Substitutions in a minibinder against a Bacillus ArsR-family protein

The binder covered a largely helical surface of a possible ArsR-family transcriptional regulator from Bacillus. This surface joined the target's N-terminal helices to a hydrophobic stretch, a loop and a helix near its C terminus.

Target sequence: MNISKVDLLLRSDLRVHILSYLLDGKAYPASELAHVAKIKPKTATYHLSKMQEEGILSIEKHGKHSYYRIFNSEISKILESFLVASPQEKIKPLLQSYLKN

Starting binder, 94 residues: SEERRRRRRVIRLAIALLKRLLAGRGDEARELLRRNRGRISPESAVWLMQIIYRYVEGSEERERVFPQAVAMLAEALGLSEDVARDLLERAVRQ

Predicted starting complex, target first:
Amino acid sequence: MNISKVDLLLRSDLRVHILSYLLDGKAYPASELAHVAKIKPKTATYHLSKMQEEGILSIEKHGKHSYYRIFNSEISKILESFLVASPQEKIKPLLQSYLKN
Amino acid sequence: SEERRRRRRVIRLAIALLKRLLAGRGDEARELLRRNRGRISPESAVWLMQIIYRYVEGSEERERVFPQAVAMLAEALGLSEDVARDLLERAVRQ
């Protein structure tokens, strides 16, 4: 179990930002992730390779380019919960049915 | 933003609870939640347990962790455990 890795990830705004683009489950090259995250390609590659070494991301080769995907579905569920804009708004109507009438 | 900081605090608390629950230290998890109860809304308490549930579903730890999460939610909301279980199960289905 790598729950401690999720805690450390949440302390890095940059890594969370990169990971937000990977939540759709697709694999992306470092150049595309650098572009959409507005960071230098070397910086993106550094963090992506570190997250791959830590078991957060998997890597796949497409020609001479490496593509990255979130490896652990349990980690992605926690990260998705962090990145969803208004989880309390979805829970509030449900909860009210249990606390009233 | 303030909303993002609030969400970060809630999910970090969920992670702290989960670490203790997975280590077999459920009494410490319950006390940690009690210390933080006044700083979270009822909705956040449901969200905390939803995160924990989603993490353990499909794992060997589910049978040990899930009943504790239900009991903690019941205490936090002043509900019976049966009602809290139903609430949590419906929240995770959304």
């Amino acid at each position: 179990m790598n729950i401690s890795k999720v805690d450390l990830l949440l302390r890095s705004d940059l890594r969370v930002h990169i990971l937000s683009y990977l939540l759709d489950g697709k694999a992306y090259p470092a150049s595309e992730l650098a572009h959409v995250a507005k960071i230098k390609p070397k910086t993106a590659t550094y963090h992506l390779s570190k997250m791959q070494e830590e078991g957060i991301l998997s890597i796949e080769k497409h020609g001479k380019h490496s593509y990255y995907r979130i490896f652990n579905s349990e980690i992605s569920k926690i990260l998705e919960s962090f990145l969803v804009a208004s989880p309390q708004e979805k829970i509030k109507p449900l909860l009210q049915s249990y606390l009233k009438n | 933003s303030e909303e993002r900081r609030r969400r970060r605090r809630v999910i970090r608390l969920a992670i702290a609870l989960l670490k203790r629950l997975l280590a077999g230290r459920g009494d410490e998890a319950r006390e940690l939640l009690r210390r933080n109860r006044g700083r979270i809304s009822p909705e956040s308490a449901v969200w905390l347990m939803q995160i924990i549930y989603r993490y353990v579903e499909g794992s060997e730890e589910r049978e040990r962790v899930f009943p504790q999460a239900v009991a903690m939610l019941a205490e936090a909301l002043g509900l019976s455990e049966d009602v809290a279980r139903d609430l949590l199960e419906r929240a995770v289905r959304q």

Nothing was measured in the laboratory: the structures were predicted, and each effect was judged from the model's assessment of the interface. Every mutant carried substitutions in the binder and was compared with the baseline, the best design up to that point.

Arg8Asn/Val83Lys was predicted to strengthen binding greatly. In the binder's first helix, Arg8 had formed a salt bridge with target Asp13 and rested on Phe82, whereas Asn8 hydrogen-bonded to Asp13. Binder Ile15 and Leu18 now reached Phe82. In the fifth helix, Lys83 only grazed target Tyr98, against which valine had packed. The first helix may have seated better without the long arginine, although neither substitution was tested alone. This mutant became the baseline.

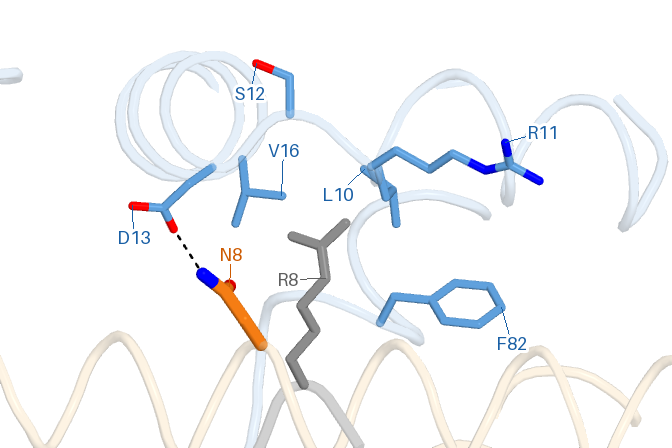
Arg8Asn near target Asp13 and Phe82, with the old side chain in gray, the new one in orange and target residues in blue. Each close-up shows one of several predicted models, with close polar atoms joined by dashes; only those that persist from model to model count as bonds in the text.

Lys19Leu/Glu43Asp/Leu77Ile was far less likely to bind, by the model. Leucine at position 19 kept contact with target Ile3 but could not replace the lysine's salt bridge to Asp7. In the third helix, the shorter Asp43 gained a hydrogen bond to target Gln88 but no longer reached Leu95. Position 77 remained peripheral. The lost charge pair and shorter reach were both plausible causes.

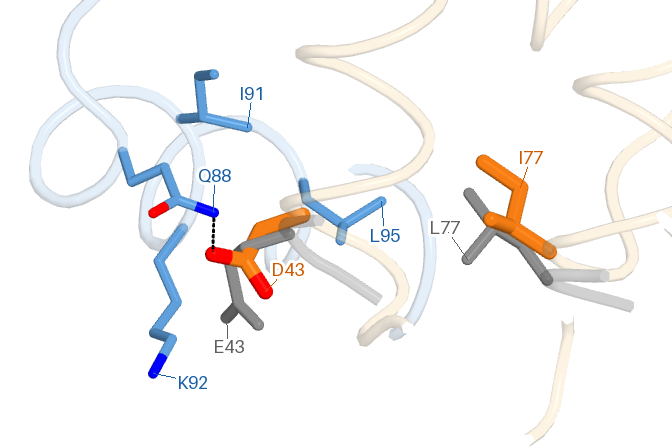
Glu43Asp and Leu77Ile beside target Gln88, Ile91, Lys92 and Leu95.

Ile15Asn/Leu79Phe sharply weakened predicted binding, and the model could not place the binder reliably. Ile15 had sat among target Ile3, Asp7 and Phe82, while Leu79, in a loop, had rested on target Tyr98. A polar amide probably suited the largely hydrophobic first site poorly, though the bulkier phenylalanine could also have contributed.

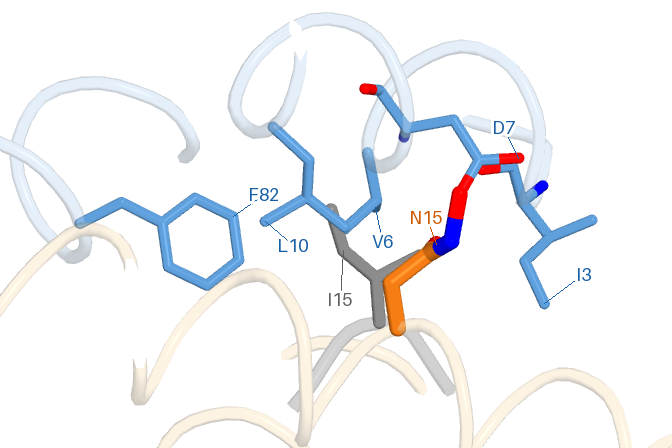
Ile15Asn among target Ile3, Val6, Asp7, Leu10 and Phe82.

Arg7Ala/Lys19Trp was also predicted to bind much more weakly, with no dependable arrangement of the complex. Binder Arg7 had only brushed target Val16 and Ser20. Lys19 had more to lose, since it lay against target Ile3 and paired with Asp7, and a bulky, neutral indole could not supply that charge.

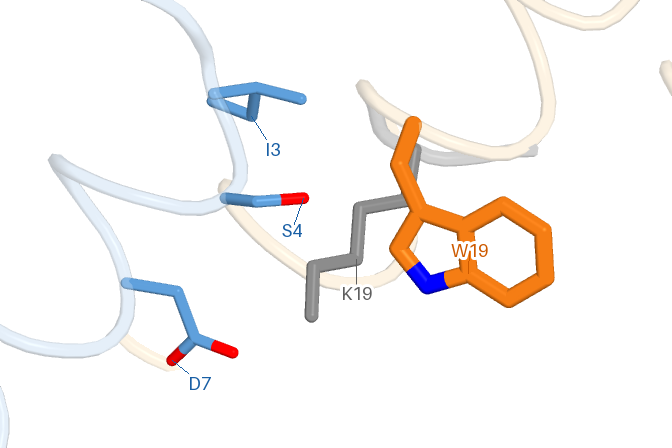
Lys19Trp, laid onto the earlier design's pose, near target Ile3, Ser4 and Asp7.

For Arg7Lys/Glu43Gln/Ile51Val, the model made binding far less likely. Lys7 reached target Phe82, and Val51 kept isoleucine's contact with that ring while adding Ser81. Gln43 retained target Leu95 but left Ile91 and Lys92. Removing a negative charge near Lys92 may have mattered, but these modest contact changes did not clearly explain so large a loss.

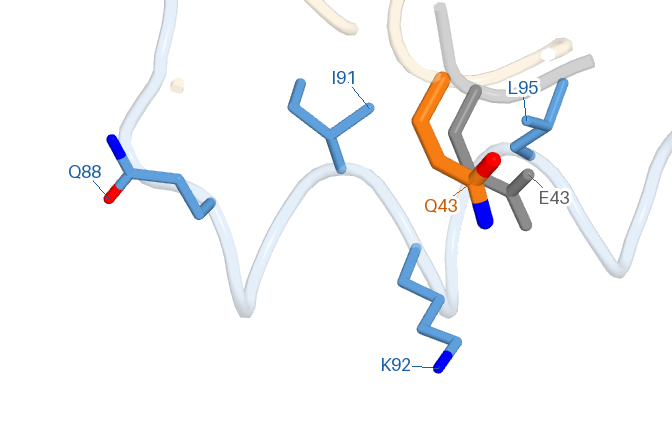
Glu43Gln near target Gln88, Ile91, Lys92 and Leu95.

Trp47Lys/Tyr55His was predicted to weaken binding severely. Both positions lay in the third helix. Lys47 exchanged tryptophan's contact with target Ala85 for contacts with Gln88 and Ile91 and a hydrogen bond to the Ser86 backbone. Tyr55 had packed against target Ile3 and Phe82 and hydrogen-bonded to the Ile3 backbone, whereas the shorter histidine merely skimmed Ser81. Losing this aromatic anchor seemed the likelier cause.

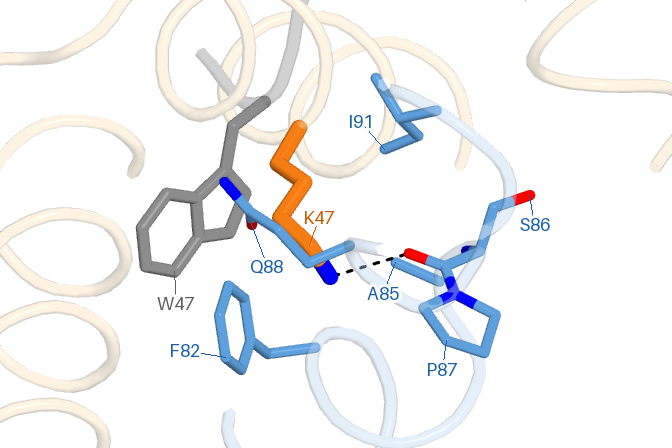
Trp47Lys beside target Ala85, Ser86, Gln88 and Ile91.

With Arg4Trp/Asn8Arg/Asp86Phe, predicted binding fell steeply and the binder's position became uncertain. The substitutions removed Arg4's salt bridge to target Asp13, replaced the asparagine bonded to that same residue, and eliminated Asp86's hydrogen bond to target Tyr98. Polar contacts at both ends of the interface were thus disturbed together, and their separate costs were unknown.

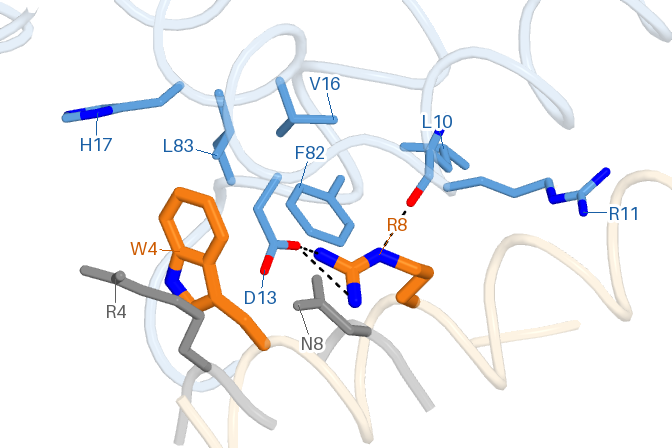
Arg4Trp and Asn8Arg near target Asp13, Val16 and His17.

Lys83Ser/Leu87Ile left predicted binding essentially unchanged. In the fifth helix, Ser83 lay against target Tyr98, which lysine had scarcely reached, and Ile87 preserved leucine's contacts with target Leu94, Leu95 and Tyr98. This hydrophobic patch apparently accepted either isomer. The baseline was retained.

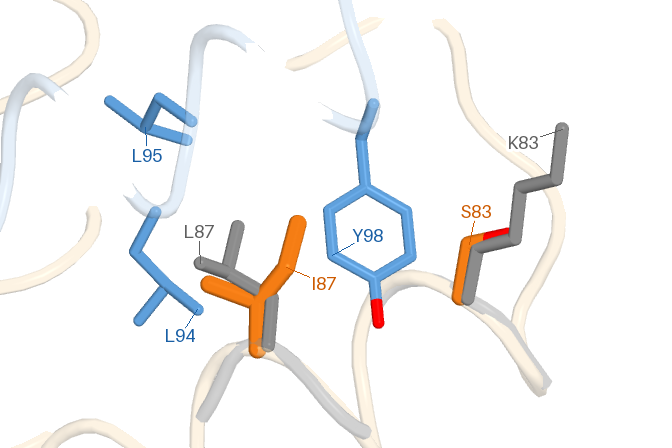
Leu87Ile and Lys83Ser against target Leu94, Leu95 and Tyr98.

Arg6Leu/Leu22Phe/Arg54Tyr was much less likely to bind, according to the model. Position 6 contributed little in either form. Phe22 touched target Met1 in place of Ile3, and binder Leu18 lost target Phe82. Tyr54 lay along target Ser81, Val84 and Ala85 but lacked arginine's hydrogen bond to the Val84 backbone. The added rings apparently did not compensate for the contacts they displaced.

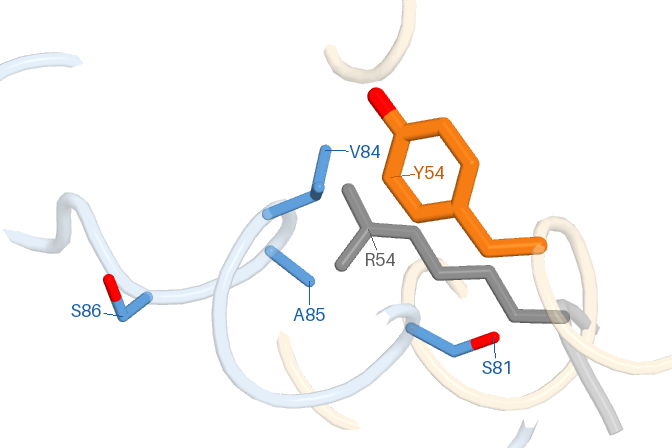
Arg54Tyr beside target Ser81, Val84, Ala85 and Ser86.

Arg7His/Asn8Ile was predicted to strengthen binding. His7 settled against target Leu83 and Ala85, where arginine had made only glancing contacts elsewhere. Ile8 packed against target Asp13 without the former hydrogen bond, and binder Arg12 gained a salt bridge to that aspartate. Binder Ile15 also reached target Val6. Position 8 therefore seemed not to need a polar group, perhaps because Arg12 could serve Asp13 instead. Both substitutions entered the baseline.

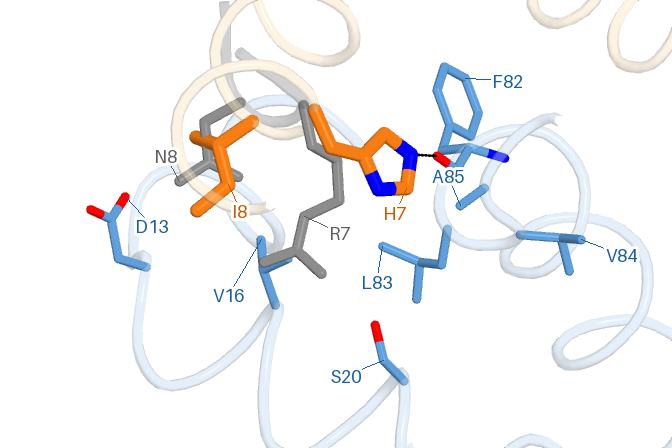
Arg7His and Asn8Ile near target Asp13, Val16, Leu83 and Ala85.

Arg4Glu/Gln94Leu was about as likely to bind as the baseline, by the model, and was not kept. Glu4 rested on target His17 as arginine had, despite the reversed charge. At the binder's C terminus, Leu94 kept contact with target Lys90 and added Ile91. Both edge positions appeared tolerant.

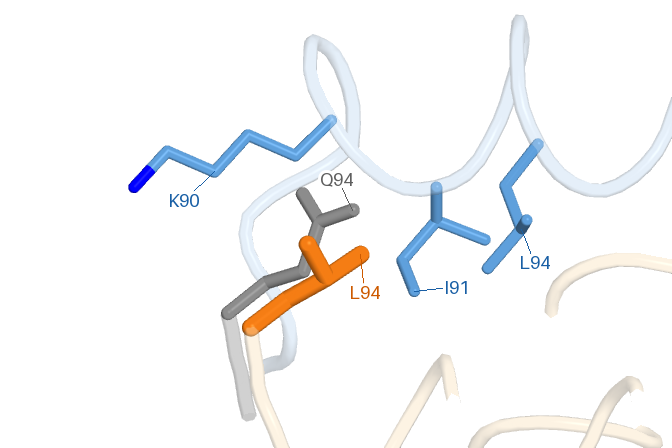
Gln94Leu near target Lys90, Ile91 and Leu94.

Arg4His/Ile15Leu/Arg54Gln greatly weakened predicted binding and yielded no trustworthy complex. Binder Arg4 had touched target His17, and Arg54 had touched Ser81. Ile15 had been far more enclosed, by target Ile3, Val6, Asp7, Leu10 and Phe82. Leucine's different branching may have fitted this pocket poorly, although the other substitutions could not be excluded.

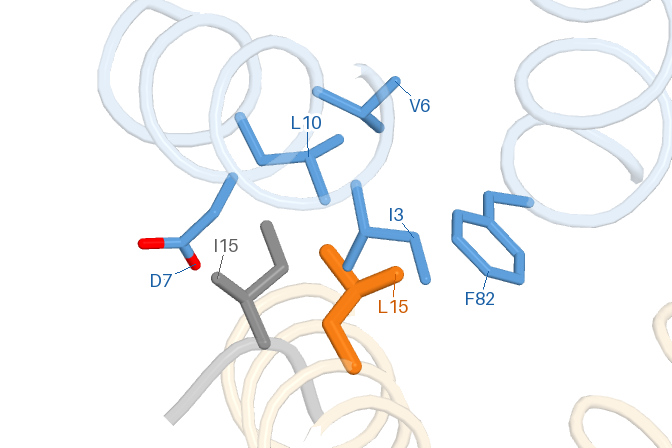
Ile15Leu among target Ile3, Val6, Asp7, Leu10 and Phe82.

The model rated Ile15Leu/Ala91Leu far less likely to bind. The binder shifted, and Leu15 touched target Leu9 and Leu10 instead of filling isoleucine's pocket. Binder Arg4 and Ile8 lost target His17 and Asp13, respectively. In the fifth helix, Leu91 packed against target Ile91 and Leu94, which alanine had hardly reached. A second loss involving Ile15Leu suggested that shape, as well as hydrophobicity, mattered at position 15.

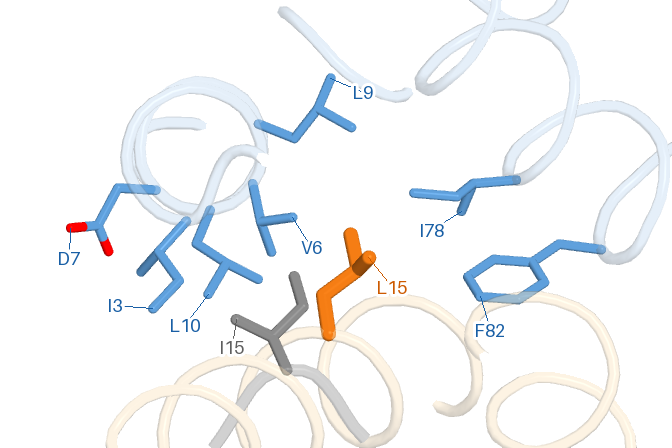
Ile15Leu near target Ile3, Leu9, Leu10 and Phe82.

Val46Ile/Trp47Gln/Ala91Ile was more likely to bind, by the model. The longer Ile46 added target Leu95 to valine's contact with Ile91. Tryptophan had only rested on target Ala85 and Ser86, whereas Gln47 hydrogen-bonded to the Ser86 backbone and to Gln88 while touching Ala85 and Ile91. Binder Ile91 filled space against target Ile91 and Leu94. An amide facing the loop and larger aliphatic groups facing the helix plausibly matched both surfaces, although their contributions were not separated. All three were carried forward.

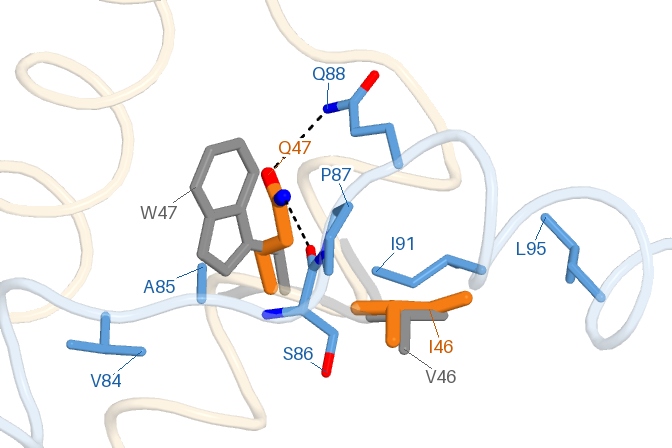
Trp47Gln and Val46Ile beside target Ala85, Ser86, Gln88, Ile91 and Leu95.

Arg93Pro/Gln94Leu had no appreciable effect on predicted binding. Neither residue at position 93 held a persistent contact with the target. Leu94 packed against target Lys90 and formed a backbone hydrogen bond to Ser86, both of which glutamine had only brushed. The binder's tail again seemed to matter little, and the baseline stood.

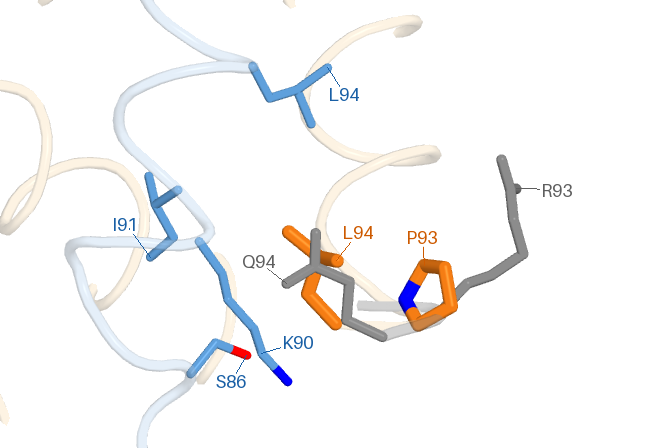
Gln94Leu and Arg93Pro near target Ser86, Lys90, Ile91 and Leu94.

A large loss of binding was predicted for His7Ile/Lys19Asp. Ile7 touched target Phe82 instead of histidine's partners, Leu83 and Ala85. Asp19 gained a hydrogen bond to target Ser4 but put a negative charge beside Asp7, where lysine had formed a salt bridge. Binder Ile15 also lost target Phe82. Repulsion was a likely contributor, consistent with the earlier losses when Lys19 was replaced.

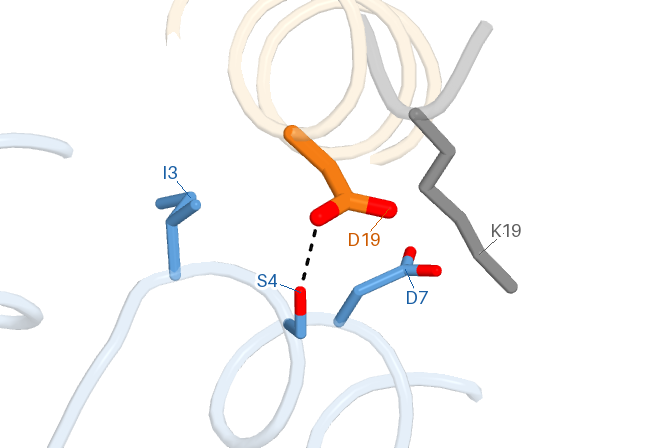
Lys19Asp near target Ile3, Ser4 and Asp7.

Ser41Val/Ile46Asp/Gln47Thr was predicted to weaken binding drastically, leaving the complex poorly defined. Binder Ser41, in a loop, had only skirted target Gln88. Asp46 introduced charge where isoleucine had met target Ile91 and Leu95, and Thr47 was probably too short to reproduce glutamine's hydrogen bonds to target Ser86 and Gln88.

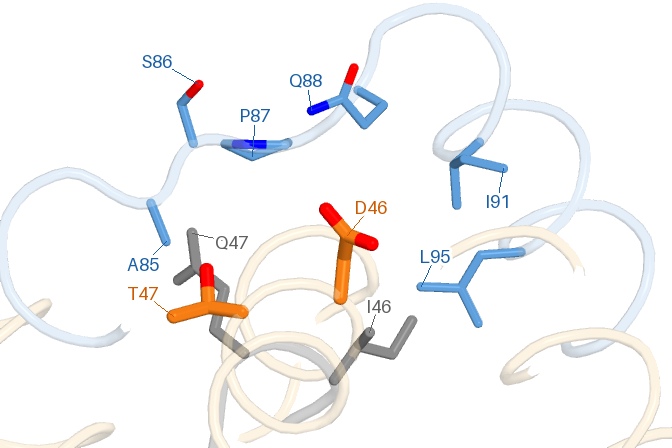
Gln47Thr and Ile46Asp near target Ser86, Gln88, Ile91 and Leu95.

Glu43Ala/Ile46Glu/Leu79Val made binding much less likely in the model, and the binder moved. Ala43 touched target Pro87 in place of Gln88, Ile91 and Lys92. Glu46 hydrogen-bonded to the target Gln88 backbone but brought a carboxylate against hydrophobic Ile91 and Leu95. The shorter Val79 lost leucine's contacts with target Tyr98 and Leu99. Poorer packing along this target helix probably outweighed the new bond.

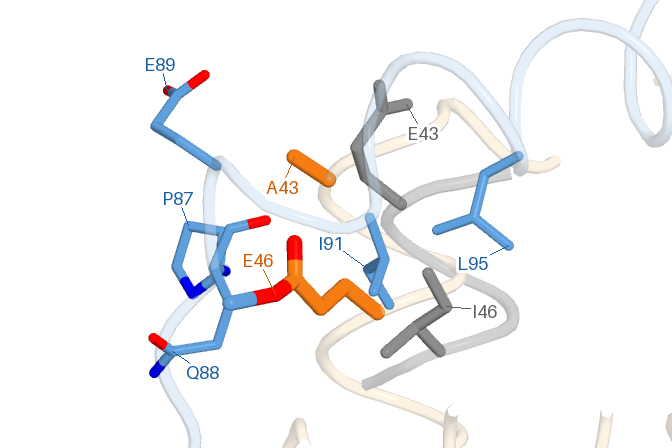
Ile46Glu and Glu43Ala near target Pro87, Gln88, Ile91 and Leu95, with the old binder laid onto the new pose.

His7Trp/Gln47Tyr/Lys83Asn was predicted to bind far more weakly, and no reliable placement emerged. Larger rings replaced the histidine beside target Leu83 and Ala85 and the glutamine bonded to target Ser86 and Gln88, possibly crowding the loop from both sides. Lys83 had made only marginal contact with target Tyr98 and Asn101, so its replacement was a less likely cause.

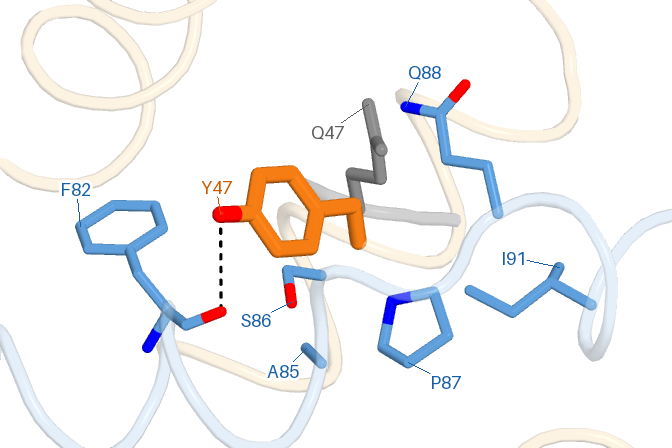
Gln47Tyr beside target Ala85, Ser86, Pro87, Gln88 and Ile91.

The best design overall was the baseline established by Val46Ile/Trp47Gln/Ala91Ile. Relative to the start it carried Arg7His/Arg8Ile/Val46Ile/Trp47Gln/Val83Lys/Ala91Ile, and it was far more likely to bind, by the model, with a confidently predicted interface.

Final sequence: SEERRRHIRVIRLAIALLKRLLAGRGDEARELLRRNRGRISPESAIQLMQIIYRYVEGSEERERVFPQAVAMLAEALGLSEDKARDLLERIVRQ

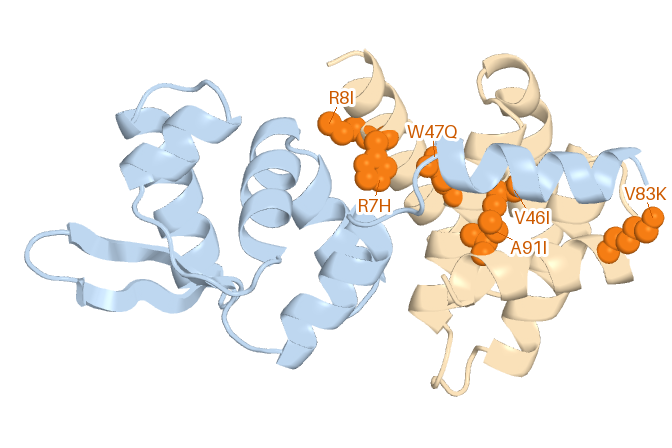
The final complex, with the target in pale blue, the binder in pale orange and side chains that differ from the start as orange spheres.

Because substitutions were always combined, preferences at single positions remained inferences. Around target Ile3, Val6, Leu10 and Phe82, the predictions favored a hydrophobic core centered on binder Ile15 and flanked by Ile11, Leu18, Leu22 and Tyr55. They favored positive binder residues at the neighboring acids, with Lys19 facing target Asp7 and Arg12 facing Asp13, together with the uncharged His7 and Ile8. The target loop was best matched by hydrogen-bonding side chains, notably binder Gln47, supported by Gln50 and Arg54. Along target Ile91, Leu94, Leu95 and Tyr98, the predictions favored aliphatic residues at binder positions 46, 79, 87 and 91, bordered by Glu43 and Asp86.

The changes to avoid, by the same predictions, were replacing binder Ile15 even with leucine, removing the positive charge at 19, shortening or neutralizing Glu43, placing an acid at 46, and putting large rings at 7 or 47. Binder positions 4, 83, 93 and 94 appeared to leave the most room for variation.